The target was a cyclic nucleotide-binding protein from Thermotogales.

Target sequence: METLEFEDGYKIIENGKQEPYVYIIKSGKVKVSLGTYEALLSEELPDVFGLEALIDEPYTETCIAVGNVKVIRCEKSEFKDIYVKTEVGKEALKSFMRRTAKALGWI

Starting minibinder: SKEEVKKLKERVKEFIKENSSHPEELLKVLDEVDDEVIEKILNFSPKTQMLKLLQVVAFKLMKRTKDEEIVKEIAEEILDLFLKIKS

The predicted pose of the binder on its target:
């Protein structure tokens, strides 16, 4: 796994692309879009994106850096190890599930 | 369609029964998910449908408690389920 930094406007993942990476936000903000749904993710409730990689499927969201962003980039086996070892990983997964429910019409 | 919604729910129910250590609460919450939400999920591939519906179920279950340790236990269970998803 790697810690990466991105500048404003960088497209970290793109809807329809298939890559083996899951991302956890360490600092900064990320704009997420799925169709007409948009959300702004941050390190305050640290979020994860790109979870479709866990099941070898294309991404369903496009995620773009807003300002300077630092992330942890993981493959699926590494993501499980990080999650069980850190409180940050657990909070990120919870936040991701909430966002998915919102995107599908929970609110 | 109503038939596709029913088939997806049954597929996810069987998955939960086969792979979860504590299926009762997940199954109960799955029955509470609105068909309108499940209809939106049908626009994805079969594997992604499993992922998305399990995320909705997990979130609904997490909302039923204020205990952070229980929420973390649900997150761990759901991650383990995600890693078992197959077409």
């Amino acid at each position: 796994m790697e810690t990466l930094e991105f500048e404003d406007g960088y497209k970290i993942i793109e809807n329809g692309k298939q890559e083996p990476y899951v991302y956890i936000i360490k600092s900064g903000k990320v704009k997420v879009s799925l169709g007409t749904y948009e959300a702004l993710l941050s390190e305050e409730l640290p979020d994860v994106f790109g979870l479709e990689a866990l099941i070898d499927e294309p991404y369903t969201e496009t995620c773009i850096a807003v300002g300077n962003v630092k992330v942890i980039r993981c493959e699926k086996s590494e993501f499980k190890d990080i999650y069980v070892k850190t409180e940050v990983g657990k909070e990120a997964l919870k936040s991701f599930m909430r966002r998915t429910a919102k995107a599908l019409g929970w609110i | 369609s109503k038939e596709e919604v029913k088939k997806l729910k049954e597929r996810v129910k069987e998955f939960i029964k086969e792979n979860s250590s504590h299926p009762e609460e997940l199954l109960k919450v799955l029955d509470e998910v609105d068909d309108e939400v499940i209809e939106k999920i049908l626009n994805f591939s079969p594997k992604t449908q499993m992922l998305k519906l399990l995320q909705v179920v997990a979130f609904k279950l997490m909302k039923r408690t204020k205990d952070e340790e229980i929420v973390k236990e649900i997150a761990e269970e759901i991650l383990d389920l995600f890693l078992k998803i197959k077409s």

All structures and binding outcomes here were computed predictions, not measurements.

The first design put E76Y in the binder's fifth helix and ranked level with the start, which remained the incumbent. Glu76 had formed a salt bridge with target Lys90, whereas tyrosine lay against target Tyr83 and Val84, with a backbone hydrogen bond to Tyr83. The exchange appeared to be an even one.

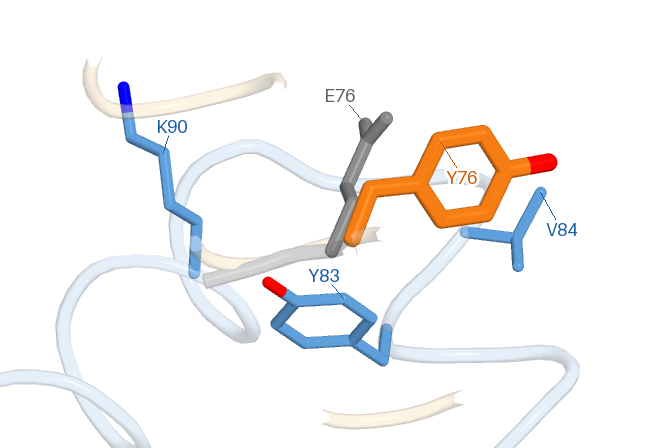
E76Y beside target Tyr83, Val84 and Lys90, with the old side chain gray, the new one orange and target residues blue. In every panel, a dashed line is a polar contact in that particular model; the discussion ignores those that don't recur across predictions.

Q55A, in helix 4, improved the modelled interface and became the incumbent. Glutamine had touched target Phe96, Met97 and Thr100, hydrogen-bonding to the threonine. Alanine gave up that bond and Phe96, but a small nonpolar group may fit this largely greasy spot more easily. Elsewhere, binder Val33 reached target Trp106, and binder Lys52 lost its salt bridge to target Glu52.

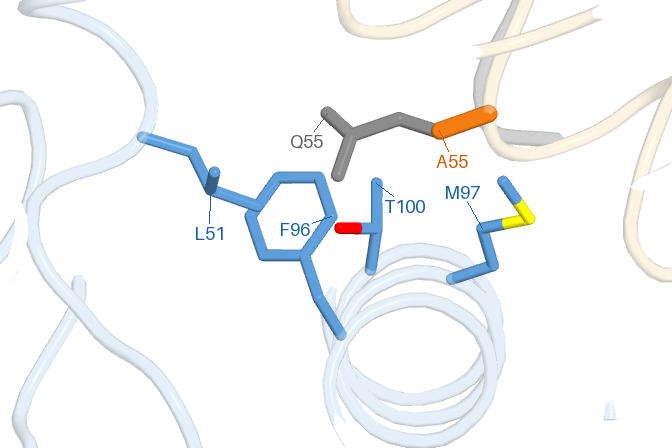
Q55A among target Leu51, Phe96, Met97 and Thr100.

D34T/L51A/V56A left the ranking about where it was and was not kept. Binder Thr34, in a loop, had no stable partner. In helix 4, Ala51 lost target Glu52 and only grazed Ile55, while Ala56 met target Ala101 as well as Trp106. New contacts from binder Val29 and Val57 to that tryptophan may have offset the losses.

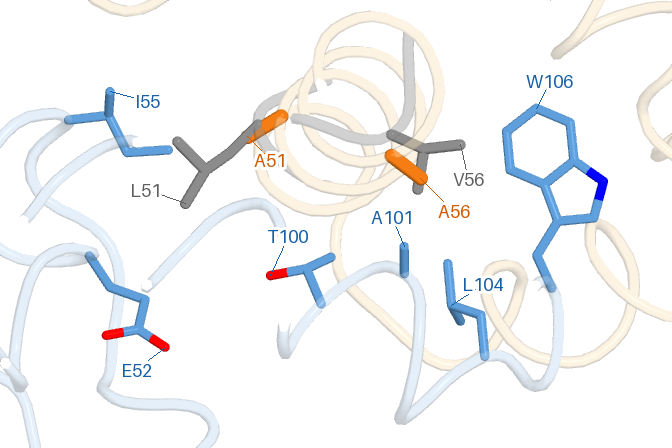
V56A and L51A with target Glu52, Ile55, Ala101 and Trp106.

With F59E in helix 4, predicted binding was essentially unchanged, and the incumbent stayed. Glutamate retained the ring's contacts with target Met97, Arg98 and Ile107 and added Ala101. The positive charge of Arg98 may have made an acid tolerable, although no salt bridge appeared.

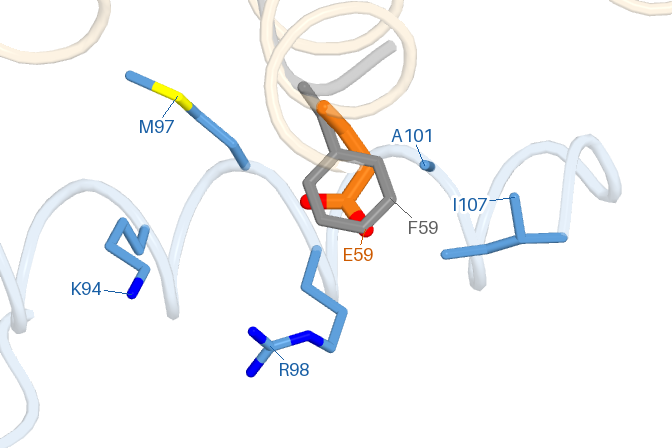
F59E near target Met97, Arg98, Ala101 and Ile107.

E32W/T48Y/E76L ranked far lower and was dropped. In the incumbent, Glu32 in helix 2 brushed target Trp106, Thr48 in helix 4 hydrogen-bonded to target Glu57, and Glu76 had a backbone hydrogen bond to target Tyr83. The mutant could not be placed reliably on the target, leaving no new contacts to interpret.

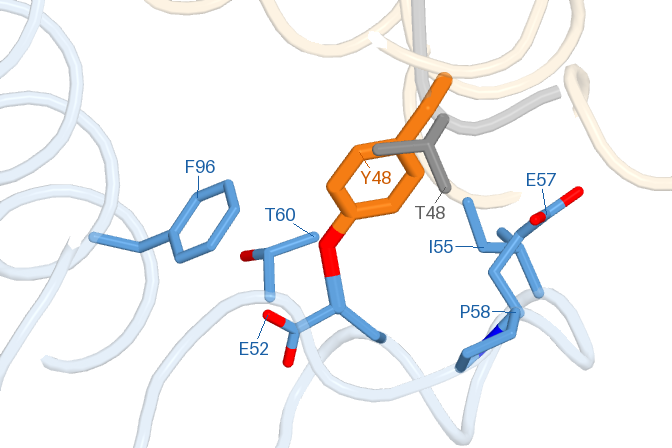
T48Y with target Glu52, Ile55, Glu57 and Thr60.

T48Y/L83Q/I85W was much less likely to bind, by the model, and was also discarded. Near the binder's C-terminus, Leu83 had rested against target Leu54, Lys76 and Lys80, and Ile85 against target Ile55. Again no trustworthy arrangement emerged. The shared T48Y suggests that a large ring fits poorly near target Glu57, but it was never tested alone.

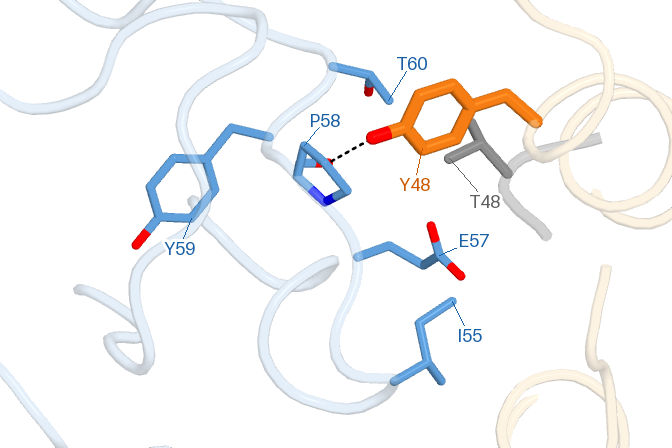
T48Y alongside target Glu57, Pro58, Tyr59 and Thr60.

K47D/M62N/L83E was predicted to impair binding and was set aside. In helix 4, Lys47 had hydrogen-bonded to the backbone of target Ile55; aspartate lost that bond and put a negative charge beside target Glu57, a likely repulsion. Binder Asn62 lost target Met97, and binder Glu83 gained a salt bridge to target Lys80 but let go of Leu54 and Lys76. Any of these could have contributed.

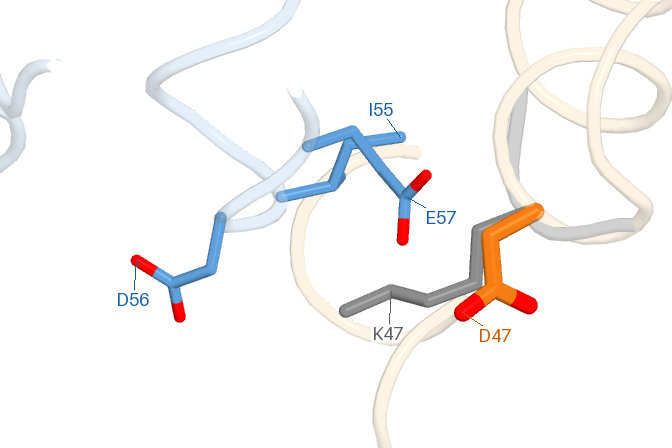
K47D next to target Ile55, Asp56 and Glu57.

K60F, in helix 4, was superior by the score and joined Q55A in the incumbent. Both lysine and phenylalanine leaned on target Trp106, but an aromatic ring is plausibly a better partner for the broad face of a tryptophan. Binder Leu79 also picked up target Phe79 and Leu93, while binder Ala58 and Met62 slipped away from target Met97.

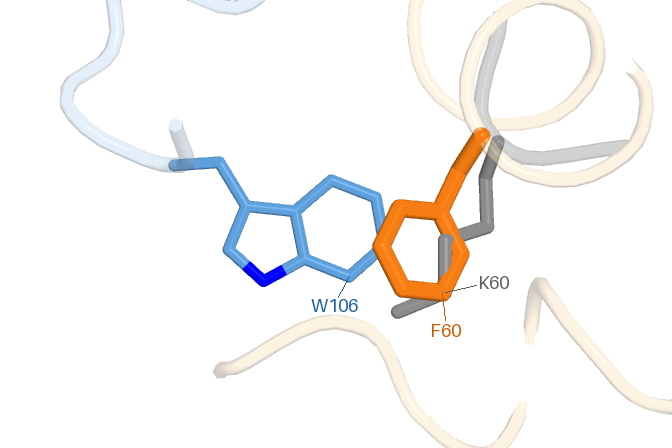
K60F beside target Trp106.

D34P/V56I/A58I ranked higher still, and all three mutations were carried forward. In the binder's loop, Pro34 settled against target Trp106, which aspartate had only skimmed. In helix 4, Ile56 kept valine's contacts with target Thr100, Ala101 and Trp106 and extended to Leu104, while Ile58 engaged target Met97 more fully than alanine had. Better hydrophobic packing is the likely reason, though no single mutation can take the credit.

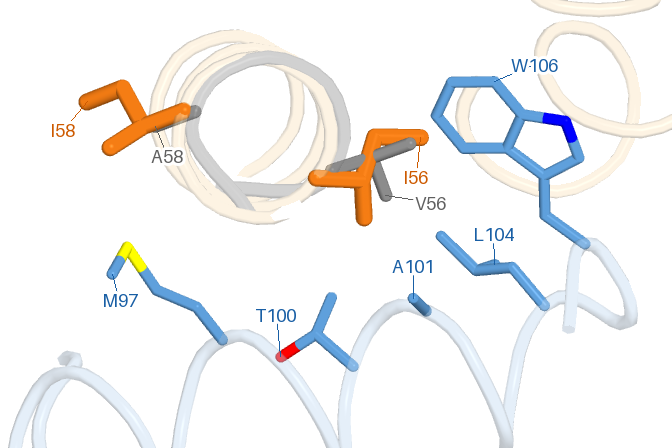
V56I and A58I with target Met97, Thr100, Ala101, Leu104 and Trp106.

T48I made no appreciable difference to the ranking and was not adopted. Threonine's hydrogen bond to target Glu57 gave way to packing against Glu52, Glu57 and Thr60. The bond thus seemed dispensable when another compact, branched side chain filled the space.

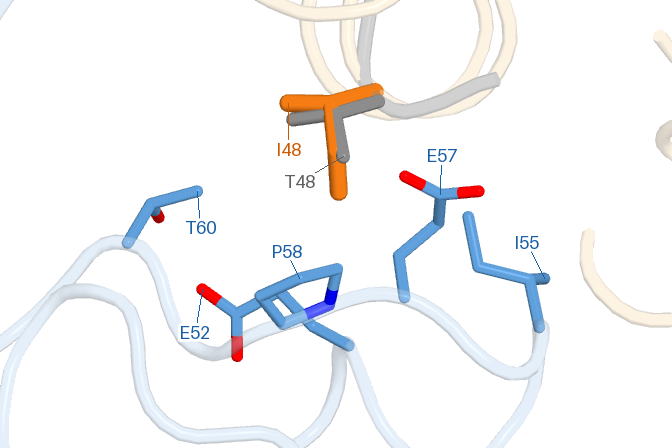
T48I among target Glu52, Glu57 and Thr60.

F59Y roughly tied with the incumbent, which stayed. Tyrosine touched target Met97, Arg98 and Ile107 just as phenylalanine had, and its hydroxyl found no hydrogen bond across the interface. Together with F59E, this pointed to a permissive position.

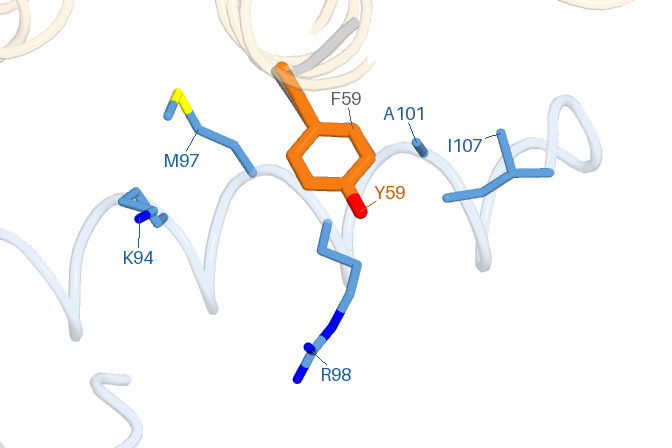
F59Y near target Met97, Arg98 and Ile107.

With L51Y, the modelled interface deteriorated, so the binder kept its leucine. Tyrosine preserved the contacts with target Glu52, Ile55 and Phe96 and even reached the target's own Leu51. The contacts alone do not explain the drop; perhaps the rigid ring or its polar tip fitted less comfortably.

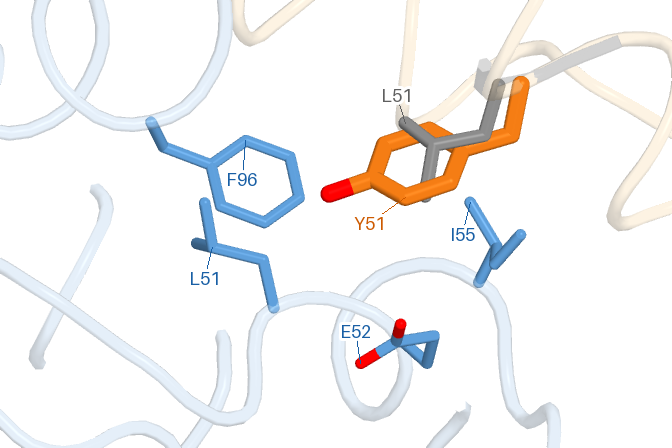
Binder mutation L51Y with target Leu51, Glu52, Ile55 and Phe96.

A55Y was far inferior by the score and was rejected. Alanine had touched just Met97 on the target, while tyrosine also met Phe96 and Thr100. Binder Lys52 regained its salt bridge to target Glu52, but binder Leu51 lost target Phe96. As with the original glutamine, bulk here probably kept helix 4 from seating closely.

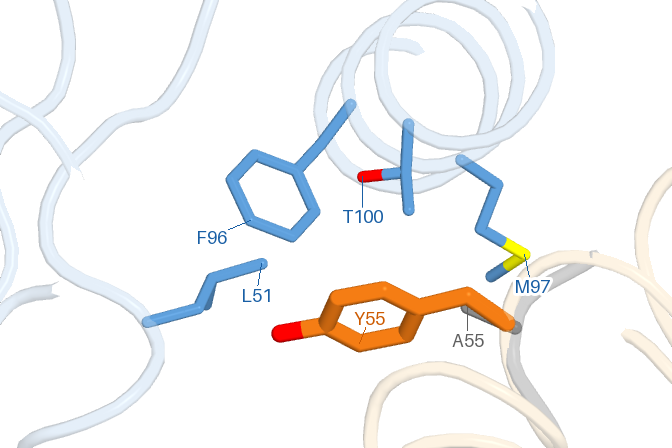
A55Y among target Leu51, Phe96, Met97 and Thr100.

V33W/P34Y/I78M was predicted to impair binding severely and went no further. In the binder's loop, Trp33 still contacted target Trp106, but Tyr34 lost proline's hold on it. Met78, in helix 5, retained target Leu93 and Met97. The loop may have struggled to accommodate adjacent large rings, though the mutations' effects could not be separated.

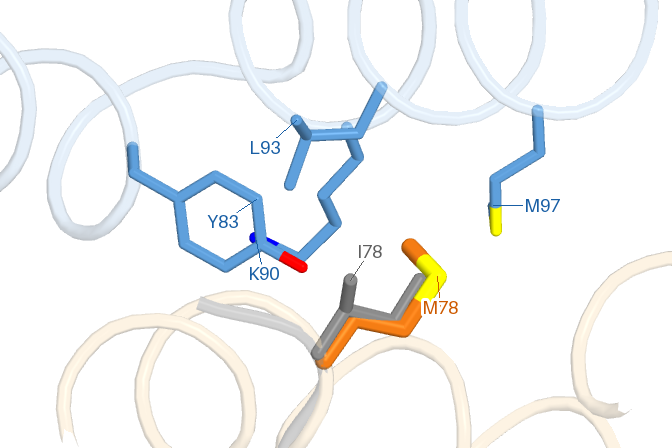
I78M near target Tyr83, Lys90, Leu93 and Met97.

E18K/A55Q/F60K ranked lower, leaving the incumbent in place. Position 18, in helix 1, had no lasting target contact with either side chain. Binder Gln55 recovered its hydrogen bond to target Thr100, and binder Lys60 stayed against target Trp106, but binder Leu51 and Ile56 lost target Phe96 and Leu104, respectively. Undoing the earlier gains at 55 and 60 was the probable cause.

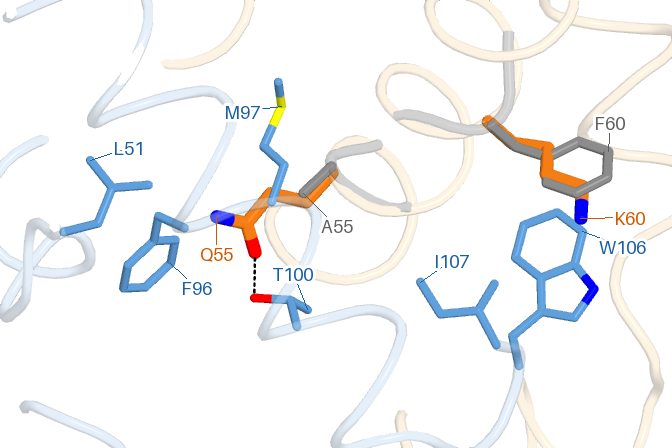
A55Q and F60K with target Phe96, Met97, Thr100 and Trp106.

F82I, in helix 5, made binding less likely, by the model, and was not retained. Phenylalanine had spanned target Leu93 and Met97, whereas isoleucine touched Leu54 instead. Both are hydrophobic, so the ring's reach and shape seem to have mattered.

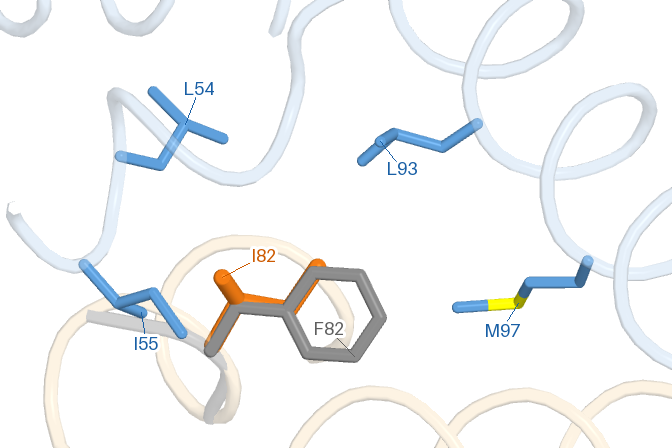
F82I with target Leu54, Ile55, Leu93 and Met97.

P34A/T48N/L51V proved inferior by the score and was passed over. Binder Ala34 scarcely reached target Trp106, Asn48 lay against target Glu57 and Thr60 without threonine's hydrogen bond, and Val51 kept target Ile55 and Phe96 but lost Glu52. Several small losses may have added up.

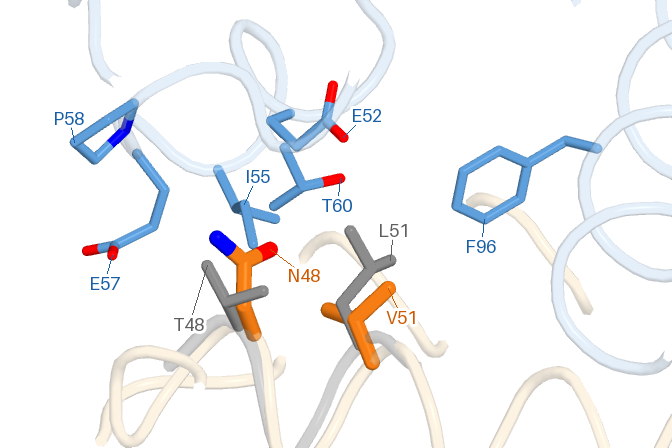
T48N and L51V near target Glu52, Ile55, Glu57, Thr60 and Phe96.

A75Q, in helix 5, left predicted binding about the same and was not taken up. The backbone hydrogen bond to target Tyr83 persisted, and the longer side chain reached target Lys90. Touching a flexible lysine apparently added little.

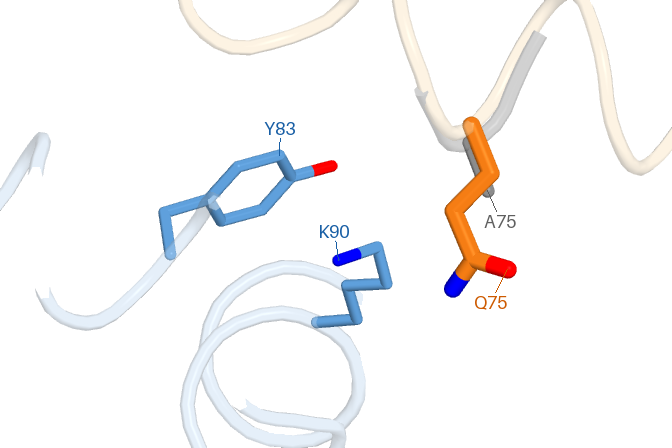
A75Q beside target Tyr83 and Lys90.

The best design overall carried D34P/Q55A/V56I/A58I/K60F. It ranked far higher than the start, and its interface was predicted with confidence.

Final sequence: SKEEVKKLKERVKEFIKENSSHPEELLKVLDEVPDEVIEKILNFSPKTQMLKLLAIVIFFLMKRTKDEEIVKEIAEEILDLFLKIKS

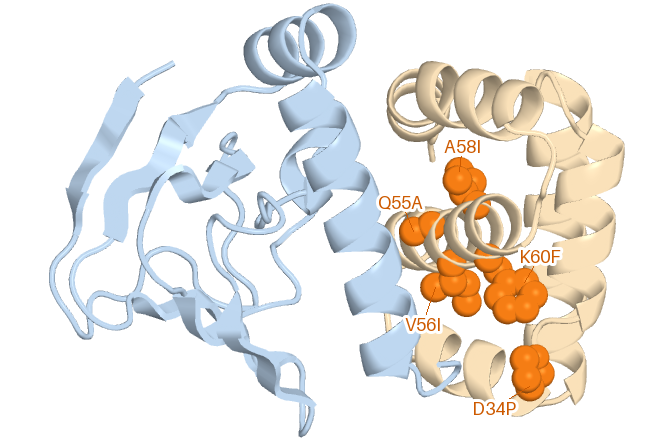
The final complex, with the target pale blue, the binder pale orange and side chains that differ from the start as orange spheres.

Against this target, the predictions favored a close, nonpolar fit between binder helix 4 and the stretch from target Met97 to Trp106. That meant a small residue at binder position 55 and an aromatic ring at 60. Pro34, Ile56 and Ile58 were favored as a group, the first two helping to surround target Trp106 and the third covering Met97.

The predictions also supported keeping binder Leu51 against target Ile55 and Phe96, and binder Phe82, alongside Ile78, against target Leu93 and Met97. Near target Glu57, they accepted threonine or isoleucine at binder position 48 and appeared to prefer lysine at 47. Binder positions 59, 75 and 76 tolerated the single mutations tried.

The clearest things to avoid, by the model, were bulk at 55, tyrosine at 51 and replacing the ring at 82 with isoleucine. An acid at 47, tyrosine at 48 and large aromatics at 33 and 34 were also suspect, though each appeared only in combination with other mutations.